The binder covers a broad patch on a UBC core domain-containing protein from Opisthokonta: the exposed face of a β-sheet, with a helix at one edge and loops at the other. It is a 71-residue minibinder, made of two helices joined by a long loop.

Target sequence: MTEFRTNPAAAASQPQPQRNQVTSRTTNLHPHQAYEMALKRINKELADLGRDPPSSCSAGPIGDDLFHWQATIMGPGDSPYSGGVFFLAIHFPTDYPFKPPKVNFTTRIYHPNINSNGSICLDILRDQWSPALTISKGMSCILCGV

Starting binder sequence: DSEEDERRFRFLLRQYKIVQRMYEEFQRRGGRFSKENPPAYYAGEPKSISEQLAQQLERYRRQMEKLLARR

Every structure and binding outcome here is computed, and none comes from an experiment. Each mutant is built on, and compared with, the best design so far, called the parent.

## Mutant 1: Q52E

Binder Q52, in helix 2, rests against target F87. As a result of Q52E, predicted affinity increases. The glutamate keeps that contact and adds a hydrogen bond to target Q70, though the bond need not be the cause of the gain. This mutant becomes the parent.

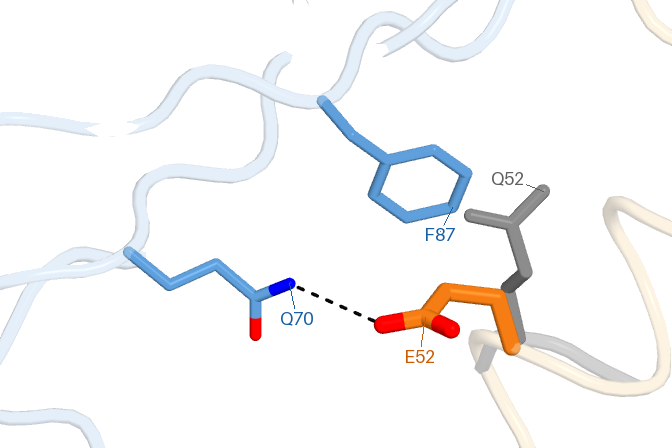
Q52E beside target Q70 and F87, with the old side chain gray, the new one orange and target residues blue. Here and below, any dashes link polar atoms that lie close in one sampled model; the text counts only contacts that most of the models share.

## Mutant 2: L53I+R59P

In helix 2, binder L53 lies on target V85 and F87, and binder R59 hydrogen-bonds to target Q70. In silico, L53I+R59P should lower affinity sharply. No reliable binding pose emerges. Proline probably disrupts the helix, but its effect cannot be separated from that of the isoleucine.

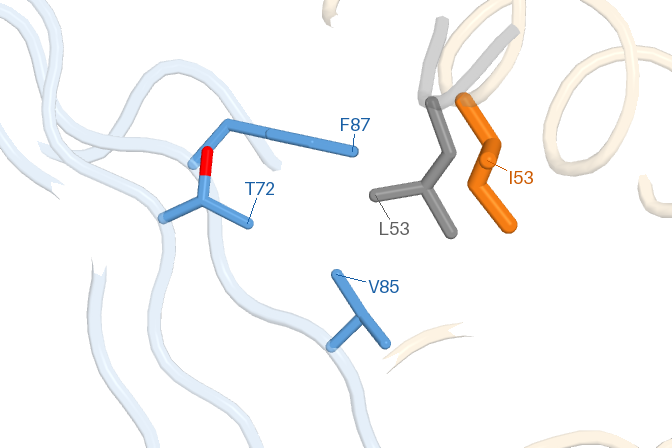
L53I, with the mutant laid onto the parent's pose, near target T72, V85 and F87.

## Mutant 3: Q15L

Binder Q15, in helix 1, hydrogen-bonds to target S58 and the backbone of target A59. Of the parent and the Q15L mutant, the better predicted binder is the parent, by far. The mutant cannot be placed with confidence. Leucine's side chain makes no hydrogen bonds, so it may leave polar groups on this strand without a partner.

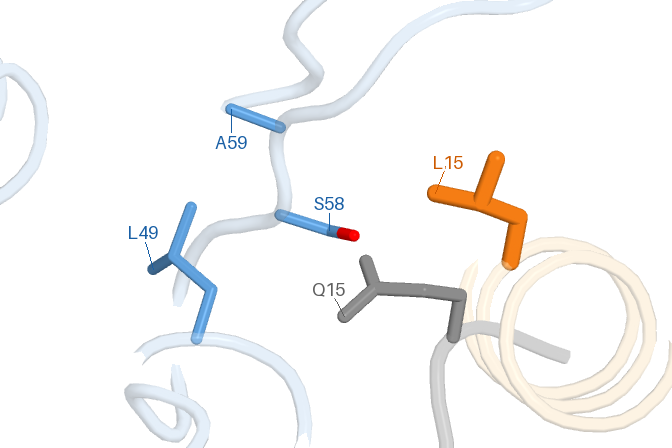
Q15L with target L49, S58 and A59.

## Mutant 4: Y41M

Binder Y41, in the loop, touches target Y110, and their backbones share a hydrogen bond. Y41M is predicted to make binding neither tighter nor looser, so the parent stays. Methionine settles against target Y81, while binder A43 takes over from binder Y42 against target F86. The loop seems able to trade contacts.

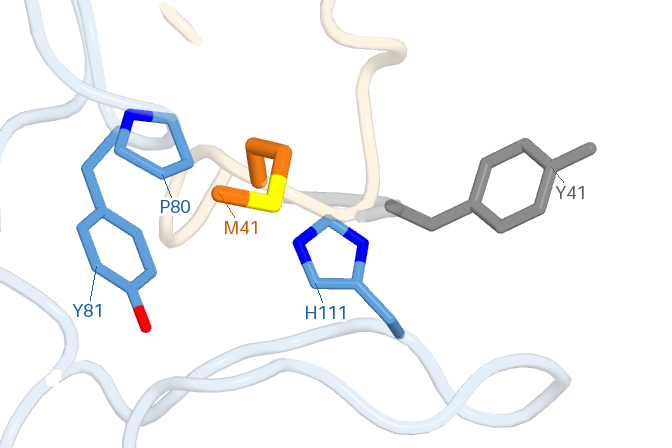
Y41M, with the parent laid onto the new pose, near target P80, Y81 and H111.

## Mutant 5: Y60Q

Binder Y60, in helix 2, only grazes target S58. With Y60Q, computed affinity falls steeply, and the pose becomes uncertain. So faint a contact does not explain so large a loss.

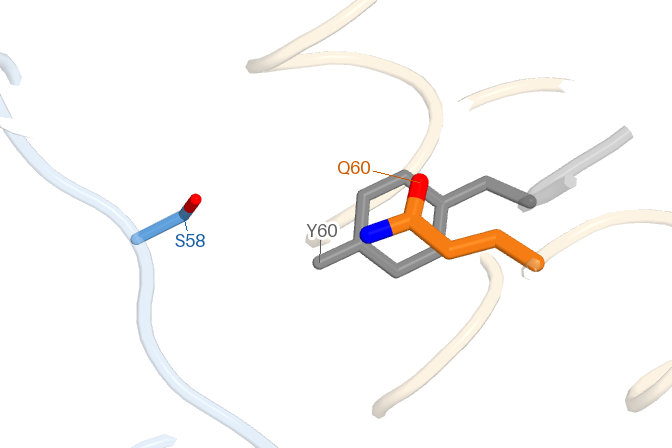
Y60Q beside target S58.

## Mutant 6: F11L+M22F

In helix 1, binder F11 meets target L46 and G50, and binder M22 nestles among target S56, C57, T72 and M74. In silico, F11L+M22F should lower affinity. There is no dependable structure to inspect. A rigid ring may fit poorly where flexible methionine sits, though either mutation could be responsible.

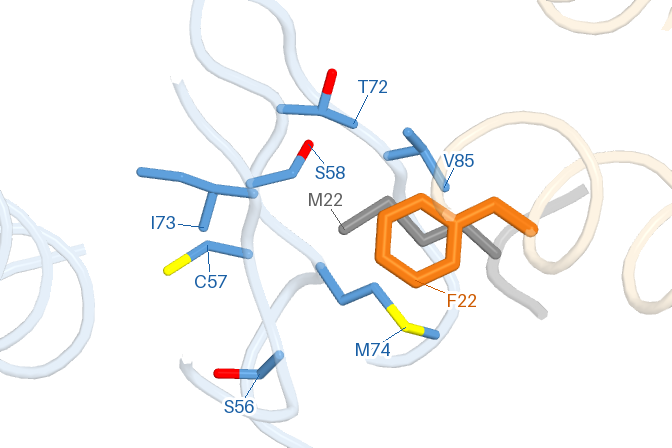
M22F among target S56, C57, T72, M74 and their neighbors.

## Mutant 7: A40H+Q56M

Binder A40, in the loop, brushes target Y110. Binder Q56, in helix 2, hydrogen-bonds to target Q70 and T72 and leans on target F87. Between the parent and A40H+Q56M, the prediction favors the parent. Histidine makes as little contact as alanine, and methionine reaches the same three residues as glutamine without the hydrogen bonds. Losing those bonds may contribute.

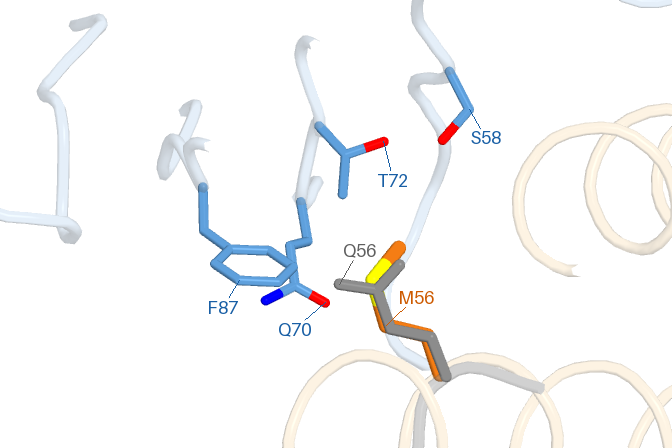
Q56M with target S58, Q70, T72 and F87.

## Mutant 8: R59T

Binder R59 reaches from helix 2 to hydrogen-bond with target Q70. R59T is expected to give a looser binder than the parent. Its placement is unresolved, but threonine is probably too short to reach that partner, and its β-branched side chain is less suited to a helix.

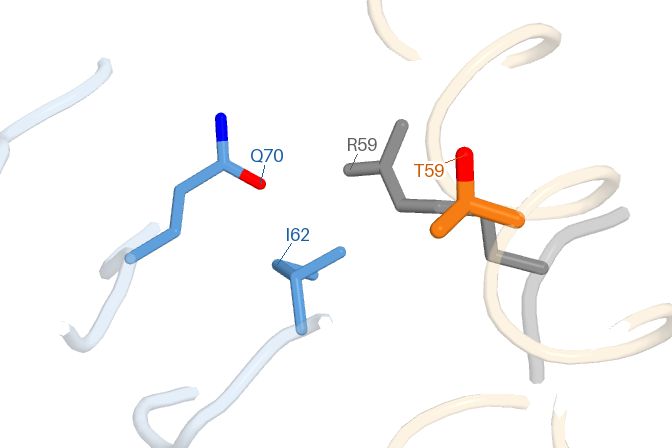
R59T near target I62 and Q70.

## Mutant 9: E52P

Binder E52 hydrogen-bonds to target Q70 and touches target F87. After E52P, predicted affinity holds, and the parent is retained. Proline keeps only the contact with F87, while binder Y41 shifts toward target G84 and F86. The hydrogen bond therefore looks dispensable, and proline is surprisingly well tolerated at this point in the helix.

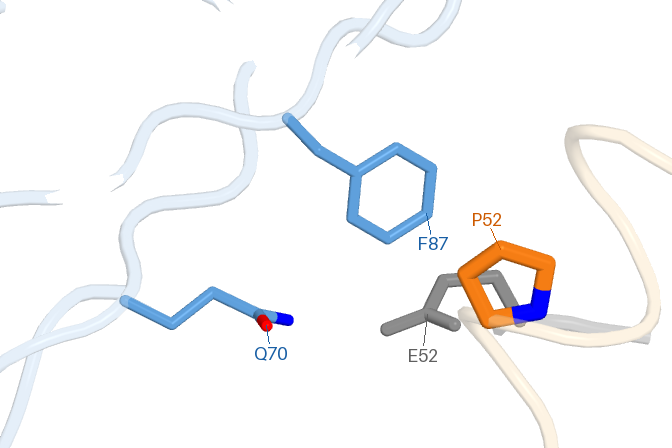
E52P beside target Q70 and F87.

## Mutant 10: V19A+I49V

Binder V19, in helix 1, skims target S58, and binder I49, in helix 2, covers target V85 and F87. In silico, V19A+I49V should weaken binding. No trustworthy pose results. Both mutations remove hydrophobic bulk, which could loosen packing against the sheet or within the binder.

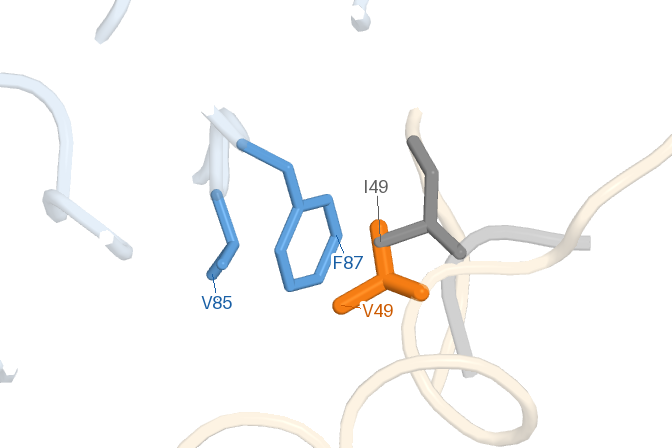
I49V with target V85 and F87.

## Mutant 11: L53R+Q56R

Binder L53 sits on target V85 and F87. One turn along, binder Q56 bonds to target Q70 and T72 and also meets F87. Of the parent and L53R+Q56R, the parent is predicted to bind much better. The mutant has no clear binding mode. One possible cause is the cost of burying a charge where leucine covers a hydrophobic patch.

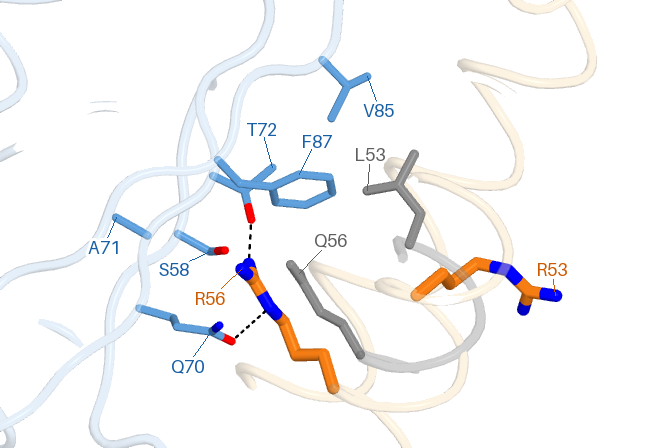
L53R+Q56R near target Q70, T72, V85 and F87.

## Mutant 12: R14K+Y42K

Binder R14, in helix 1, touches target P53. Binder Y42, in the loop, lies against target V85, F86 and T107 and hydrogen-bonds to the V85 backbone. R14K+Y42K leaves modelled binding about as tight as before, and is not carried forward. Binder K42 finds no lasting contact, while binder K14 bonds to the backbone of target G50. The gain and loss may offset each other.

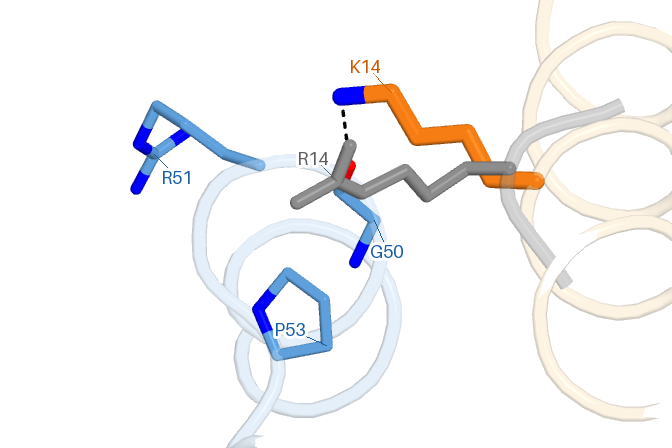
R14K with target G50, R51 and P53.

## Mutant 13: R14A+Q56R

Binder R14 rests on target P53, and binder Q56 engages target Q70, T72 and F87. As a result of R14A+Q56R, predicted affinity rises, making this the new parent. Alanine still touches P53. Arginine retains the glutamine's three partners, hydrogen-bonding to T72, and adds a bond to the backbone of target A71.

Its long stem and hydrogen-donating tip plausibly suit this partly aromatic, partly polar site, although neither mutation is tested alone. The result also points to L53R as the likelier problem in mutant 11.

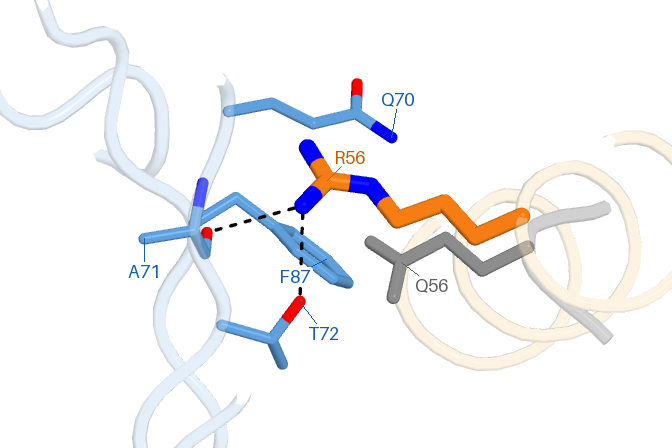
Q56R with target Q70, A71, T72 and F87.

## Mutant 14: E52Q

In this parent, binder E52 contacts only target F87. In silico, reverting it with E52Q should lower affinity. Glutamine makes the same contact, but binder Y41 and Y42 lose hydrogen bonds to the target backbone at G84 and V85. Glutamate again comes out ahead of glutamine, for reasons its own contacts do not reveal.

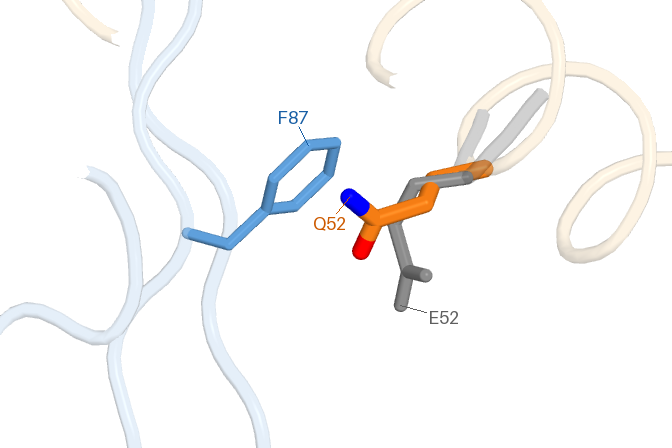
E52Q beside target F87.

## Mutant 15: Q15N

Binder Q15 bonds to target S58 and the backbone of target A59. Of the parent and Q15N, the far stronger predicted binder is the parent. Asparagine keeps both bonds, so they do not explain the drop, while the binder's loop loses contacts with target F86 and I109. Perhaps the shorter side chain reaches its partners only by shifting the binder.

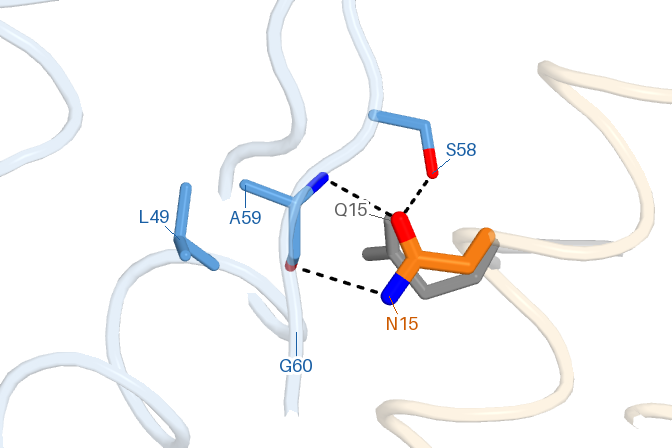
Q15N with target L49, S58, A59 and G60.

## Mutant 16: F11K

Binder F11 now lies among target L46, L49, G50 and P61. F11K is expected to loosen binding. Lysine keeps only L46, and other helix 1 contacts with target P53, S55 and I73 disappear, although binder I18 picks up P53. A charged side chain probably suits this nonpolar patch poorly.

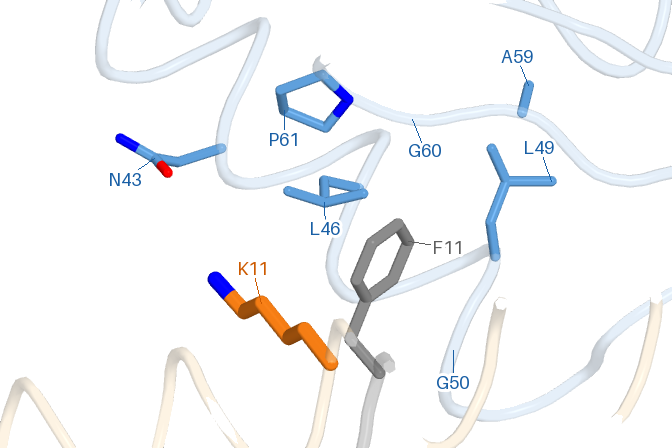
F11K among target L46, L49, G50, P61 and their neighbors.

## Mutant 17: Y60L

Binder Y60 still has only marginal contact with target S58. With Y60L, computed affinity decreases. Leucine makes no persistent target contact, and some contacts in helix 1 and the loop are lost. Since neither glutamine nor leucine replaces it, the tyrosine may help position the binder.

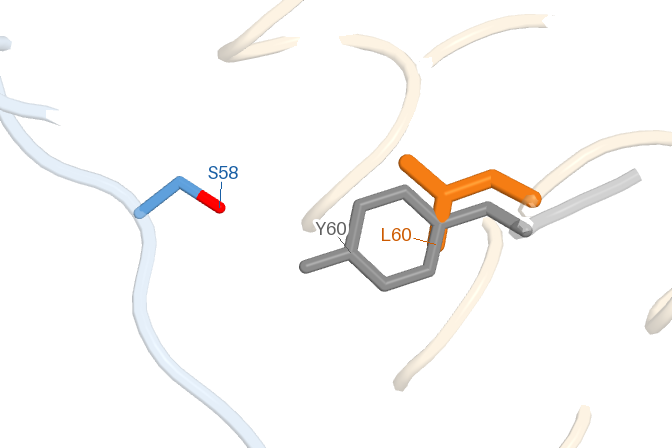
Y60L beside target S58.

## Mutant 18: A40F+Y42F

Binder A40 lightly touches target Y110, while binder Y42 bonds to the backbone of target V85 and rests on target F86 and T107. In silico, A40F+Y42F should greatly reduce affinity. Binder F40 finds no stable partner, and binder F42 meets target F86 and R108 without the hydrogen bond. The missing hydroxyl may matter, but mutant 12 loses that bond at no net predicted cost, so bulk at position 40 is also suspect.

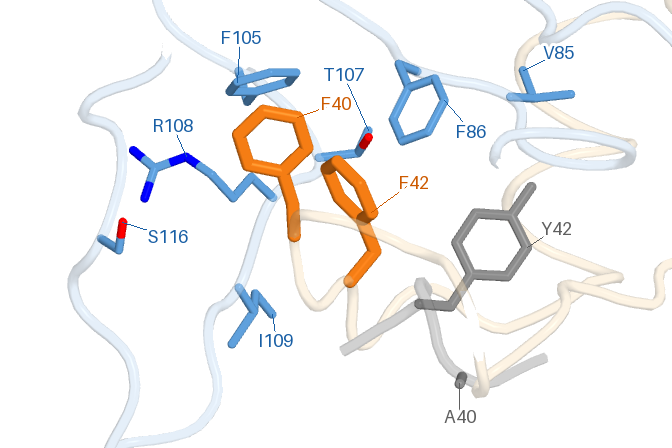
A40F+Y42F near target V85, F86, T107 and R108.

## Mutant 19: R7I+F11A

In helix 1, binder R7 has no consistent target contact, and binder F11 touches target L46, L49, G50 and P61. R7I+F11A is predicted to make a tighter binder, and both mutations are kept. Isoleucine meets target A47, and alanine retains L46. Binder R8, itself unchanged, now hydrogen-bonds to target N43 and lies against target L46 and L66, while a few contacts with the sheet are lost. Removing the ring and adding a hydrophobic residue one turn earlier may together seat this end of the binder closer to the target's helix.

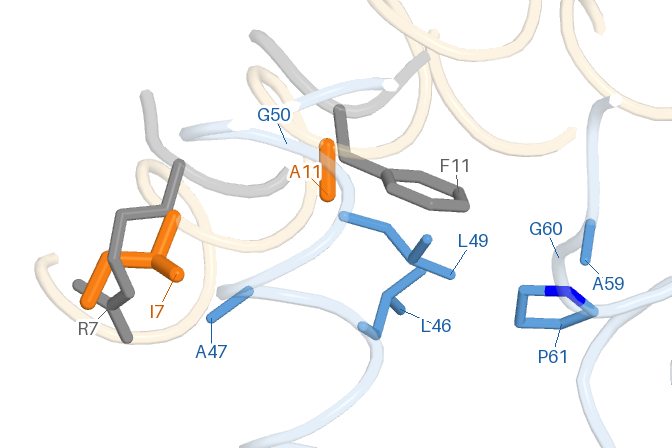
R7I+F11A near target L46, A47, L49, G50 and P61.

## What the predictions favor

The best design is mutant 19, which carries R7I+F11A+R14A+Q52E+Q56R and is predicted to bind far better than the starting binder, with a confidently modelled interface.

Final binder sequence: DSEEDEIRFRALLAQYKIVQRMYEEFQRRGGRFSKENPPAYYAGEPKSISEELAQRLERYRRQMEKLLARR

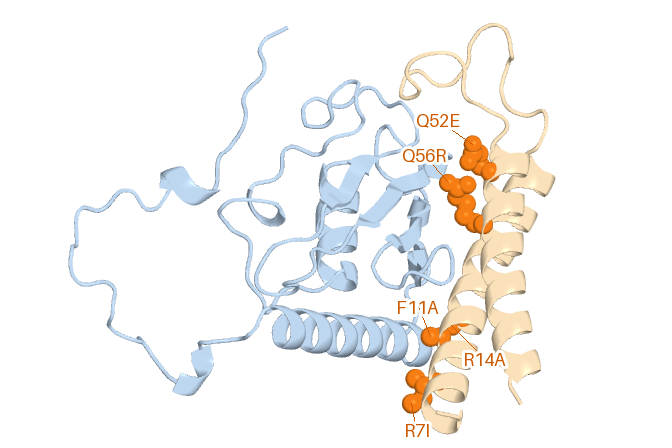
The final complex, with the target pale blue, the binder pale orange and side chains that differ from the start as orange spheres.

On the target's sheet, the predictions favor long polar side chains: glutamine at binder position 15 for target S58 and A59, and arginines at positions 56 and 59 near target Q70. Beside these they favor hydrophobic cover, with binder I49 and L53 over the target's V85 and F87 patch and binder M22 against target M74, although those three are changed only in double mutants. Binder position 52 does better with glutamate than glutamine, and position 60 with tyrosine, which in the final model bonds to the backbone of target G60.

Against the target's helix, the favored combination is isoleucine at binder position 7 and alanine at 11, with binder R8 reaching target N43. Binder residues 41 to 43 hold the opposite edge and accept some substitutions. The predictions argue against shortening binder Q15 or making it nonpolar, replacing binder R59 or Y60 with smaller residues, placing positive charge at position 11 or probably 53, and pairing phenylalanines at positions 40 and 42.